Researcher: The target is a cupin domain protein, with this sequence: MIRKKSELQVEVKENLNGGIGKVKLENIIQNEELKGKGRLFKRVALPVGSSIGVHDHTTDFEVYYILKGKGKVFDNGEFVEVNEGDVVYTADGEKHSIENIGEEDLEFVALVLYM

The starting nanobody, numbered sequentially along its chain, is: DVQLVESGGGLVQAGGSLRLSCAASGFTFSDYDMYWGRQAPGKGREWVSGINYWFGYTAYASSVKGRFTISRDNAKNTLYLQMNNLKPEDTALYYCARRDEDEAGDQKSYWGQGTQVTVSS

Folding the sequences together gives this model.
Amino acid sequence: MIRKKSELQVEVKENLNGGIGKVKLENIIQNEELKGKGRLFKRVALPVGSSIGVHDHTTDFEVYYILKGKGKVFDNGEFVEVNEGDVVYTADGEKHSIENIGEEDLEFVALVLYM
Amino acid sequence: DVQLVESGGGLVQAGGSLRLSCAASGFTFSDYDMYWGRQAPGKGREWVSGINYWFGYTAYASSVKGRFTISRDNAKNTLYLQMNNLKPEDTALYYCARRDEDEAGDQKSYWGQGTQVTVSS
Repeated sequence: MIRKKSELQVEVKENLNGGIGKVKLENIIQNEELKGKGRLFKRVALPVGSSIGVHDHTTDFEVYYILKGKGKVFDNGEFVEVNEGDVVYTADGEKHSIENIGEEDLEFVALVLYM
Repeated sequence: DVQLVESGGGLVQAGGSLRLSCAASGFTFSDYDMYWGRQAPGKGREWVSGINYWFGYTAYASSVKGRFTISRDNAKNTLYLQMNNLKPEDTALYYCARRDEDEAGDQKSYWGQGTQVTVSS
């Protein structure tokens, strides 16, 4: 089965995990299509100055793969700048956040799988 | 309404063991990830251990790994924490939590009132 980009489901969430501004989430696949192996697989866009607030991953793990833009990531106690091609991996009770500190949309793939 | 009631805490000597229980009601227990957290006096809440609902995979904070075991009994709507080889630094109010997460990954937690564990040297 093939879904064209225009058919992908899109949600706009405000203040995700206590962050600032809006977050656009595009389903790469539907959450139920992960068949209980994970929570989500989405393309995420953060407008300039927007963020996803600090949250943890305990019985799952999360990967961000940065597609475009410049971000600032809280990585379990430290803030690190991320750019196109960088990967953020958070697991084992670790915490993270991500903020767009650039001049264009920060875009990344987010994947959450169960352990 | 979501209700989480912890029990099984108490005073124990270092090296000892306790088993905590959390009775859950007001929701379909088997559909939710469940967690144990703790709070020592003057400190923030610390995640201790979690168990997911789908496959029952478990995870532990590094400070308790190998000493604590989380488990659940979905038929009894009960979450457990077996605590072995207890140390004075394990002294805390222990609480269970239900983690909700919506389709966007927005997290929300419901906490119980907690049960006190005190480990003497």

Modeller: Every structure and outcome here is a computed prediction, with no binding measurements behind it.

Researcher: Suppose the nanobody carries W54I. Is it predicted to become a poorer binder?

Modeller: No, a better one, so I54 is carried forward. In CDR2, the tryptophan rests against target G36. Isoleucine keeps that contact and also meets target Y114, which suggests that a compact, branched hydrophobic side chain fits here better than a broad ring.

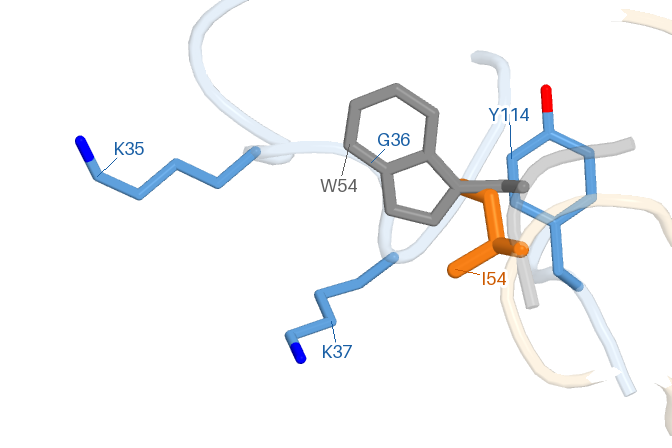
W54I is shown with the old side chain in gray, the new one in orange, and target K35, G36, K37 and Y114 in blue. Throughout, dashed lines are the polar contacts of just the one model drawn; the description keeps to bonds found in a majority of the models.

Researcher: In which direction does predicted binding move with G105N?

Modeller: Downward, so glycine stays. Both residues hydrogen-bond to target N17 through their backbone, but with asparagine, binder E103 loses its backbone hydrogen bond to target K42. Adding a side chain may distort this stretch of CDR3.

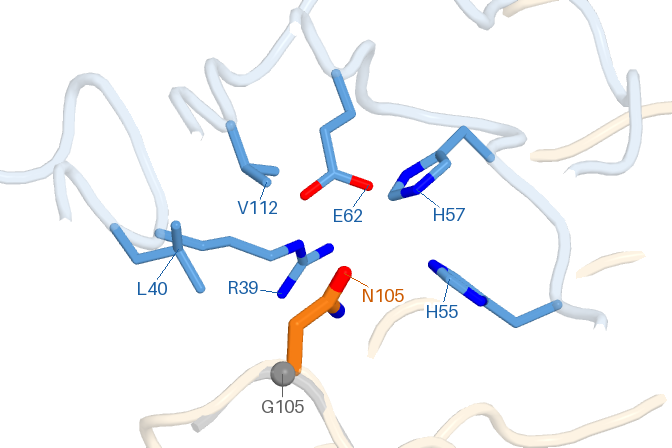
G105N is shown with target R39, L40, H55, H57, E62 and V112.

Researcher: Would swapping the best design so far for the D106L variant improve modelled binding?

Modeller: No, it is a large setback. The CDR3 aspartate lies against target K13 and L16, forms a salt bridge with that lysine and hydrogen-bonds to the backbone of target N17. With leucine, the binder cannot be placed reliably, plausibly because a hydrocarbon side chain can supply neither polar interaction.

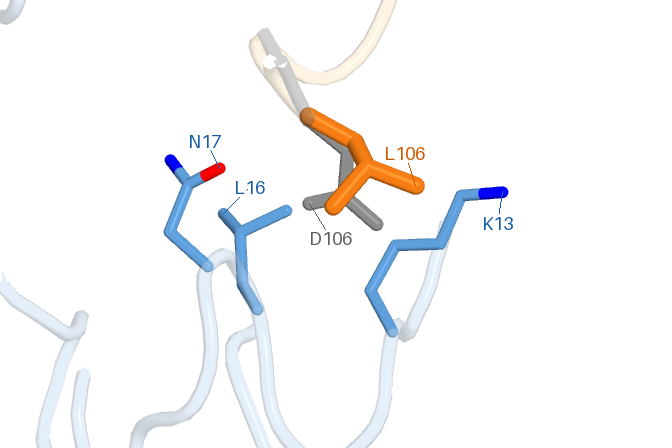
D106L is shown beside target K13, L16 and N17.

Researcher: Is the N52Y variant predicted to bind more strongly or more weakly than the best design so far?

Modeller: Far more weakly. N52, in CDR2, only grazes target T59, Y114 and M115. The tyrosine variant has no dependable binding position, so its contacts are unknown, but there may be too little room for the ring.

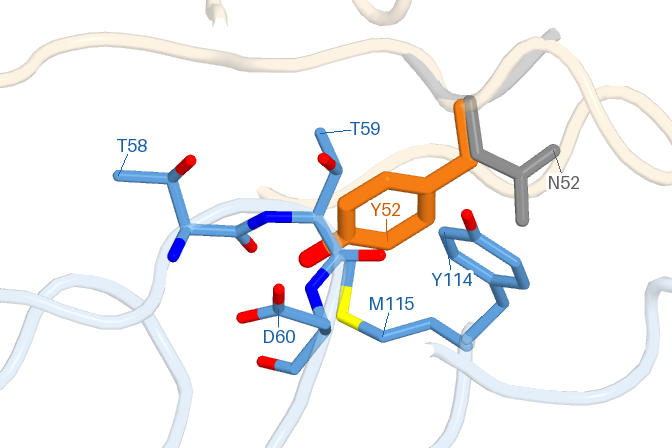
N52Y is laid onto the earlier design's pose, near target T58, T59, D60, Y114 and M115.

Researcher: Suppose Q107H is present. Should we expect a poorer binder?

Modeller: Yes, the prediction is much poorer. Q107 in CDR3 sits against target H55, hydrogen-bonds to the backbone of target D56 and uses its own backbone to bond with target N17. Histidine leaves the complex uncertain. Although also polar, its rigid ring probably cannot reproduce the reach and geometry of glutamine's amide.

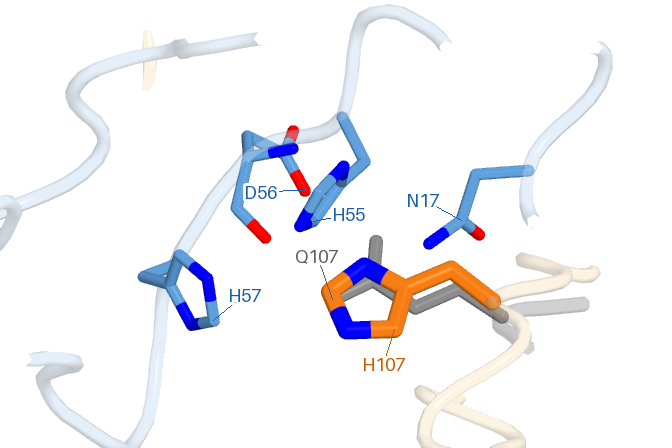
Q107H is shown with target N17, H55, D56 and H57.

Researcher: Which way does G105K shift computed binding?

Modeller: Sharply downward. Glycine bonds to target N17 through its backbone, whereas the lysine variant yields no trustworthy arrangement. Together with G105N, this suggests that the position needs glycine's small size or its freedom to adopt unusual backbone angles.

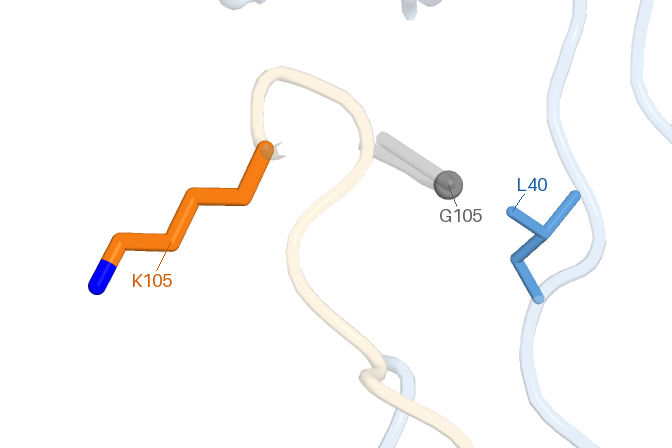
G105K is overlaid on the earlier design's pose, beside target L40.

Researcher: Would adopting D106E improve the predicted binding?

Modeller: No, it is a setback. Glutamate touches target L16 and N17 and keeps the hydrogen bond to the latter's backbone, but loses the salt bridge and packing with target K13. Binder A104 also parts from target L25. The charge is unchanged, so the extra methylene probably puts the carboxylate in a less useful place.

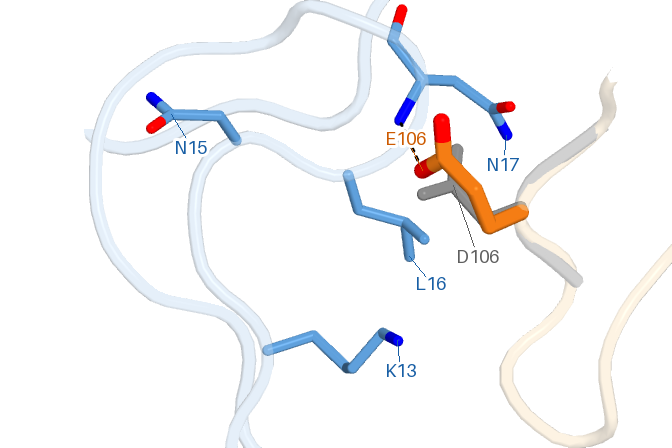
D106E is shown with target K13, N15, L16 and N17.

Researcher: Does A104W give a stronger or a weaker binder in the predictions?

Modeller: A weaker one. The CDR3 alanine nestles against target K13 and L25, and tryptophan keeps both while adding target E11. The contacts alone don't explain the decline, though the bulky ring might strain the loop.

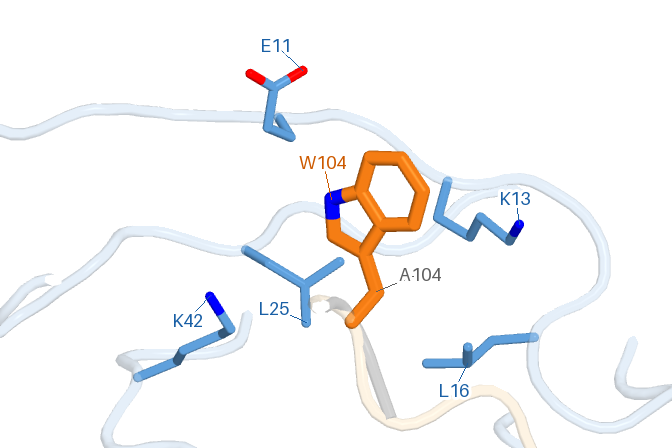
A104W is shown among target E11, K13, L16, L25 and K42.

Researcher: Suppose the replacement is F55R. Does modelled binding suffer?

Modeller: No, it improves, and R55 joins I54 in the best design so far. The CDR2 phenylalanine leans on target K37, while arginine hydrogen-bonds to the backbone of target Y114 and M115. Its long side chain carries donors suited to backbone oxygens, which may explain the gain. Nearby, binder N52 gains a hydrogen bond to the backbone of target T59, and binder Y57 comes to rest on that threonine. In exchange, binder W47 loses contact with target D92, and binder I54 with target G36.

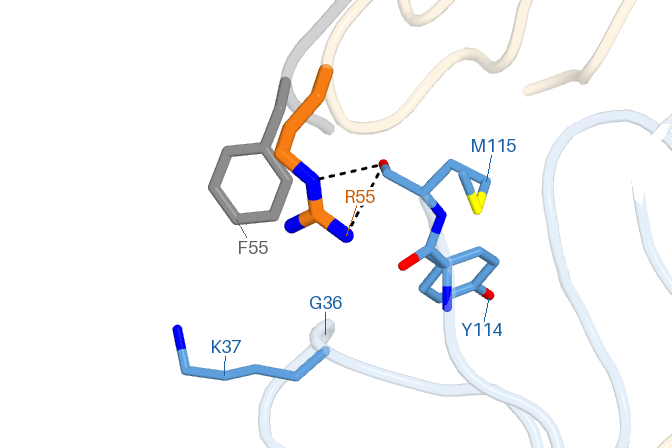
F55R is shown with target G36, K37, Y114 and M115.

Researcher: For N52A, what is the direction of any predicted change in binding?

Modeller: Downward. In the best design so far, N52 touches target T59 and hydrogen-bonds to the backbone of target T59 and M115. Alanine keeps only the packing. Binder D33 gains a hydrogen bond to target T59, but binder Y57 loses its contact there. A methyl group seems too small to make up for the lost bonds.

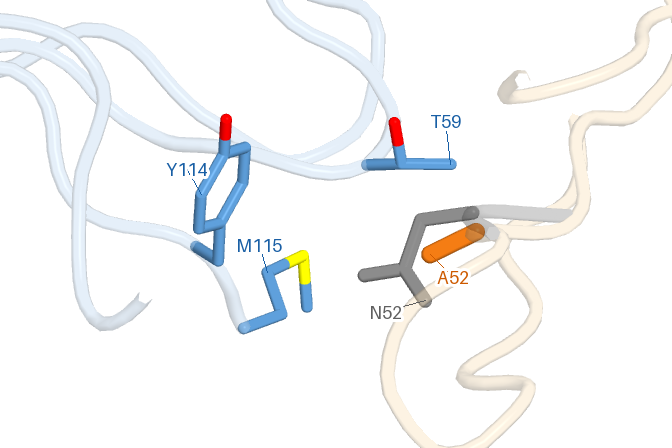
N52A is shown beside target T59, Y114 and M115.

Researcher: Would taking N52V and Y57I together improve computed binding?

Modeller: Yes, it is an improvement, and both are carried forward. Valine gives up asparagine's hydrogen bonds but lies against target Y114 as well as T59. At binder position 57, tyrosine contacts target T59 and M115, whereas isoleucine contacts Y114 and M115. Target T59 also gains a hydrogen bond from binder Y35 and packing from binder A59, although binder R55 now sits near the like charge of target K37. Branched hydrophobic side chains appear to suit this patch, but the trial cannot divide the credit between them.

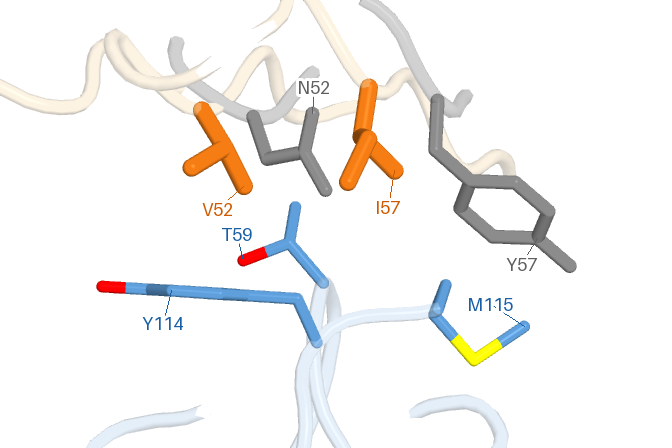
N52V and Y57I are shown with target T59, Y114 and M115.

Researcher: Against that design, is D106S expected to be stronger or weaker?

Modeller: Weaker. Serine only brushes target L16 and N17, losing aspartate's salt bridge to target K13 and its bond to the N17 backbone. Binder A104 again loses target L25. Leucine, glutamate and serine all fall short, which suggests that both charge and length matter here.

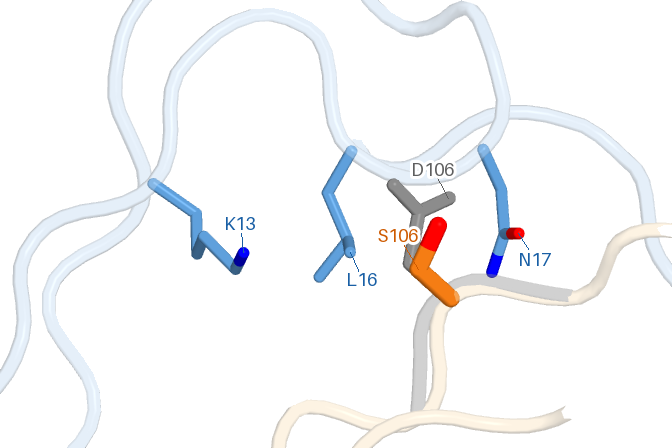
D106S is shown beside target K13, L16 and N17.

Researcher: Suppose I57Y and D102Y are both present. Is the binder predicted to be poorer?

Modeller: Yes, far poorer. Beforehand, binder I57 lies against target Y114 and M115, and D102 in CDR3 forms a salt bridge with target K13. Afterwards, no reliable complex emerges. Earlier designs tolerate Y57, so losing the acid is a plausible cause, but those designs have N52, and neither replacement is tested alone here.

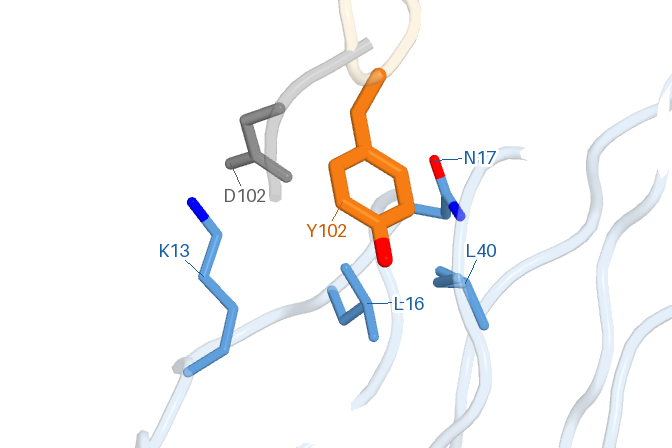
D102Y is laid onto the earlier design's pose, with target K13, L16, N17 and L40.

Researcher: Which way does modelled binding go with E101D?

Modeller: Downward. E101 in CDR3 runs alongside target R39 and forms a salt bridge with it, despite the nearby negative charge of target D60. Aspartate hardly reaches that arginine. Binder R99 also loses its salt bridge to target D56 and sits near target R39, while binder K108 approaches target K13, both pairings of positive charges. Glutamate's extra length seems to keep this charged network in order.

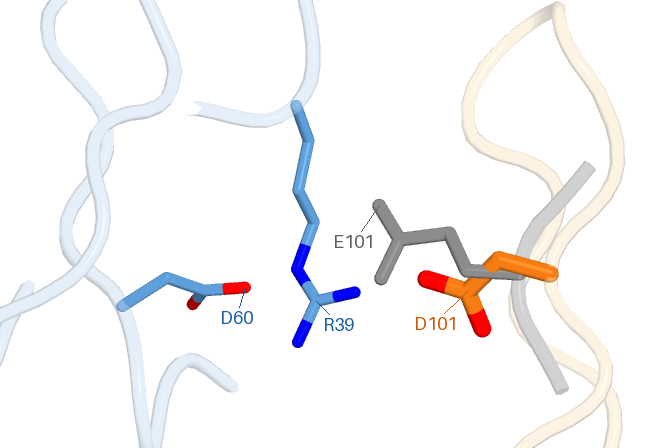
E101D is shown with target R39 and D60.

Researcher: Would switching to the E103N variant improve predicted binding?

Modeller: No, it is a lateral change, and E103 stays. Both residues hydrogen-bond through the CDR3 backbone to target N31 and K42. Asparagine removes a like-charge pairing with target E32 and adds hydrogen bonds to target E11 and N31, yet brings no net benefit. Perhaps the shared backbone bonds matter most.

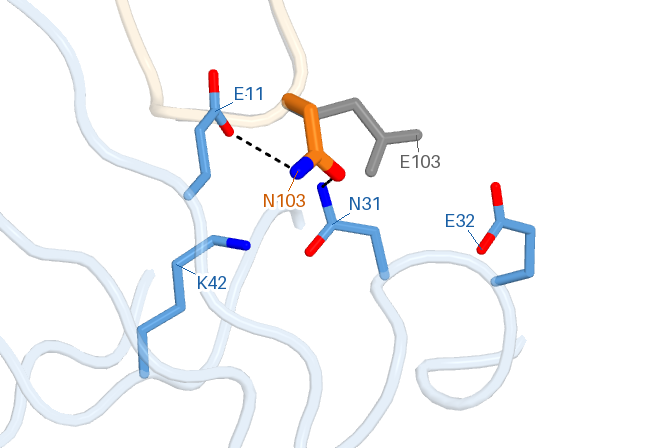
E103N is shown with target E11, N31, E32 and K42.

Researcher: With Y35H and R99Y together, is the binder computed to be stronger or weaker?

Modeller: Much weaker. Y35 in CDR1 hydrogen-bonds to target T58 and T59 and rests on the latter, while R99 in CDR3 forms a salt bridge with target D56. The variant's position on the target is unresolved. Histidine is shorter than tyrosine, and tyrosine lacks arginine's charge, so either replacement or both could be responsible.

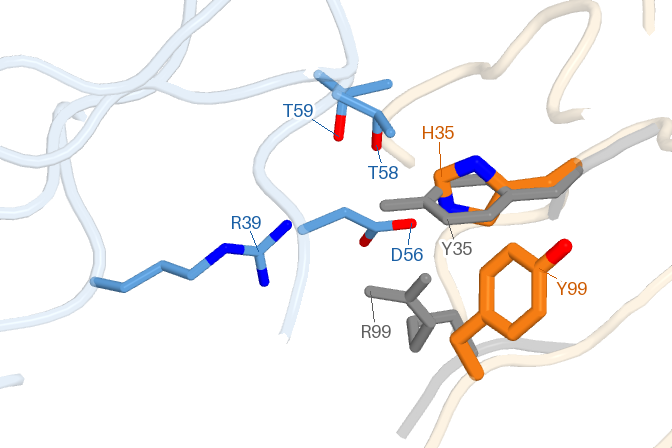
Y35H and R99Y are overlaid on the earlier design's pose, with target R39, D56, T58 and T59.

Researcher: Which design ranks best overall?

Modeller: The one carrying N52V, W54I, F55R and Y57I, all in CDR2. It has a confidently modelled interface and is predicted to bind far better than the start. Its sequence is: DVQLVESGGGLVQAGGSLRLSCAASGFTFSDYDMYWGRQAPGKGREWVSGIVYIRGITAYASSVKGRFTISRDNAKNTLYLQMNNLKPEDTALYYCARRDEDEAGDQKSYWGQGTQVTVSS

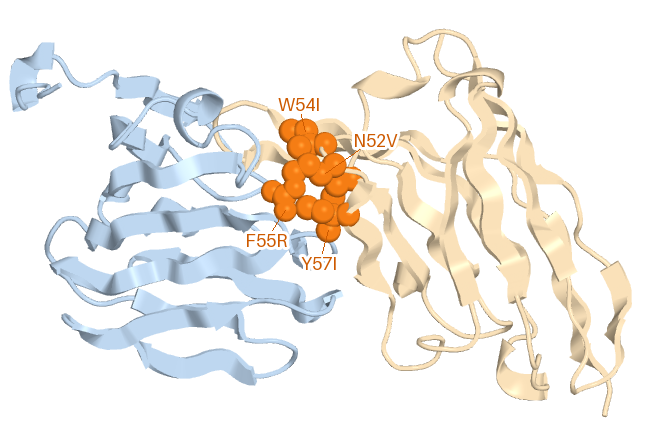
The whole final complex is shown with the target in pale blue, the binder in pale orange and the side chains that differ from the start as orange spheres.

Researcher: What does this target want from a binder?

Modeller: The predictions favor a precisely fitted, polar CDR3. Binder D106 and D102 pair with target K13, binder E101 and CDR1's D33 with target R39, and binder R99 with target D56. Length appears to count alongside charge, with aspartate preferred at 106 and glutamate at 101. Binder Q107 bonds to target N17 and D56, while position 103 accepts either glutamate or asparagine.

In CDR2, they favor branched hydrophobic side chains at 52, 54 and 57, gathered around target Y114 and its neighbours T59 and M115. Arginine is preferred to phenylalanine at 55, although its hydrogen bonds are not evident in the final complex. Binder Y35 bonds to target T58 and T59, and framework W47 covers target T58 and G93.

They argue against tyrosine or alanine at binder position 52, a bulky ring in place of A104, adding a side chain at G105, histidine at 107, and altering the reach or charge of the salt-bridging acids.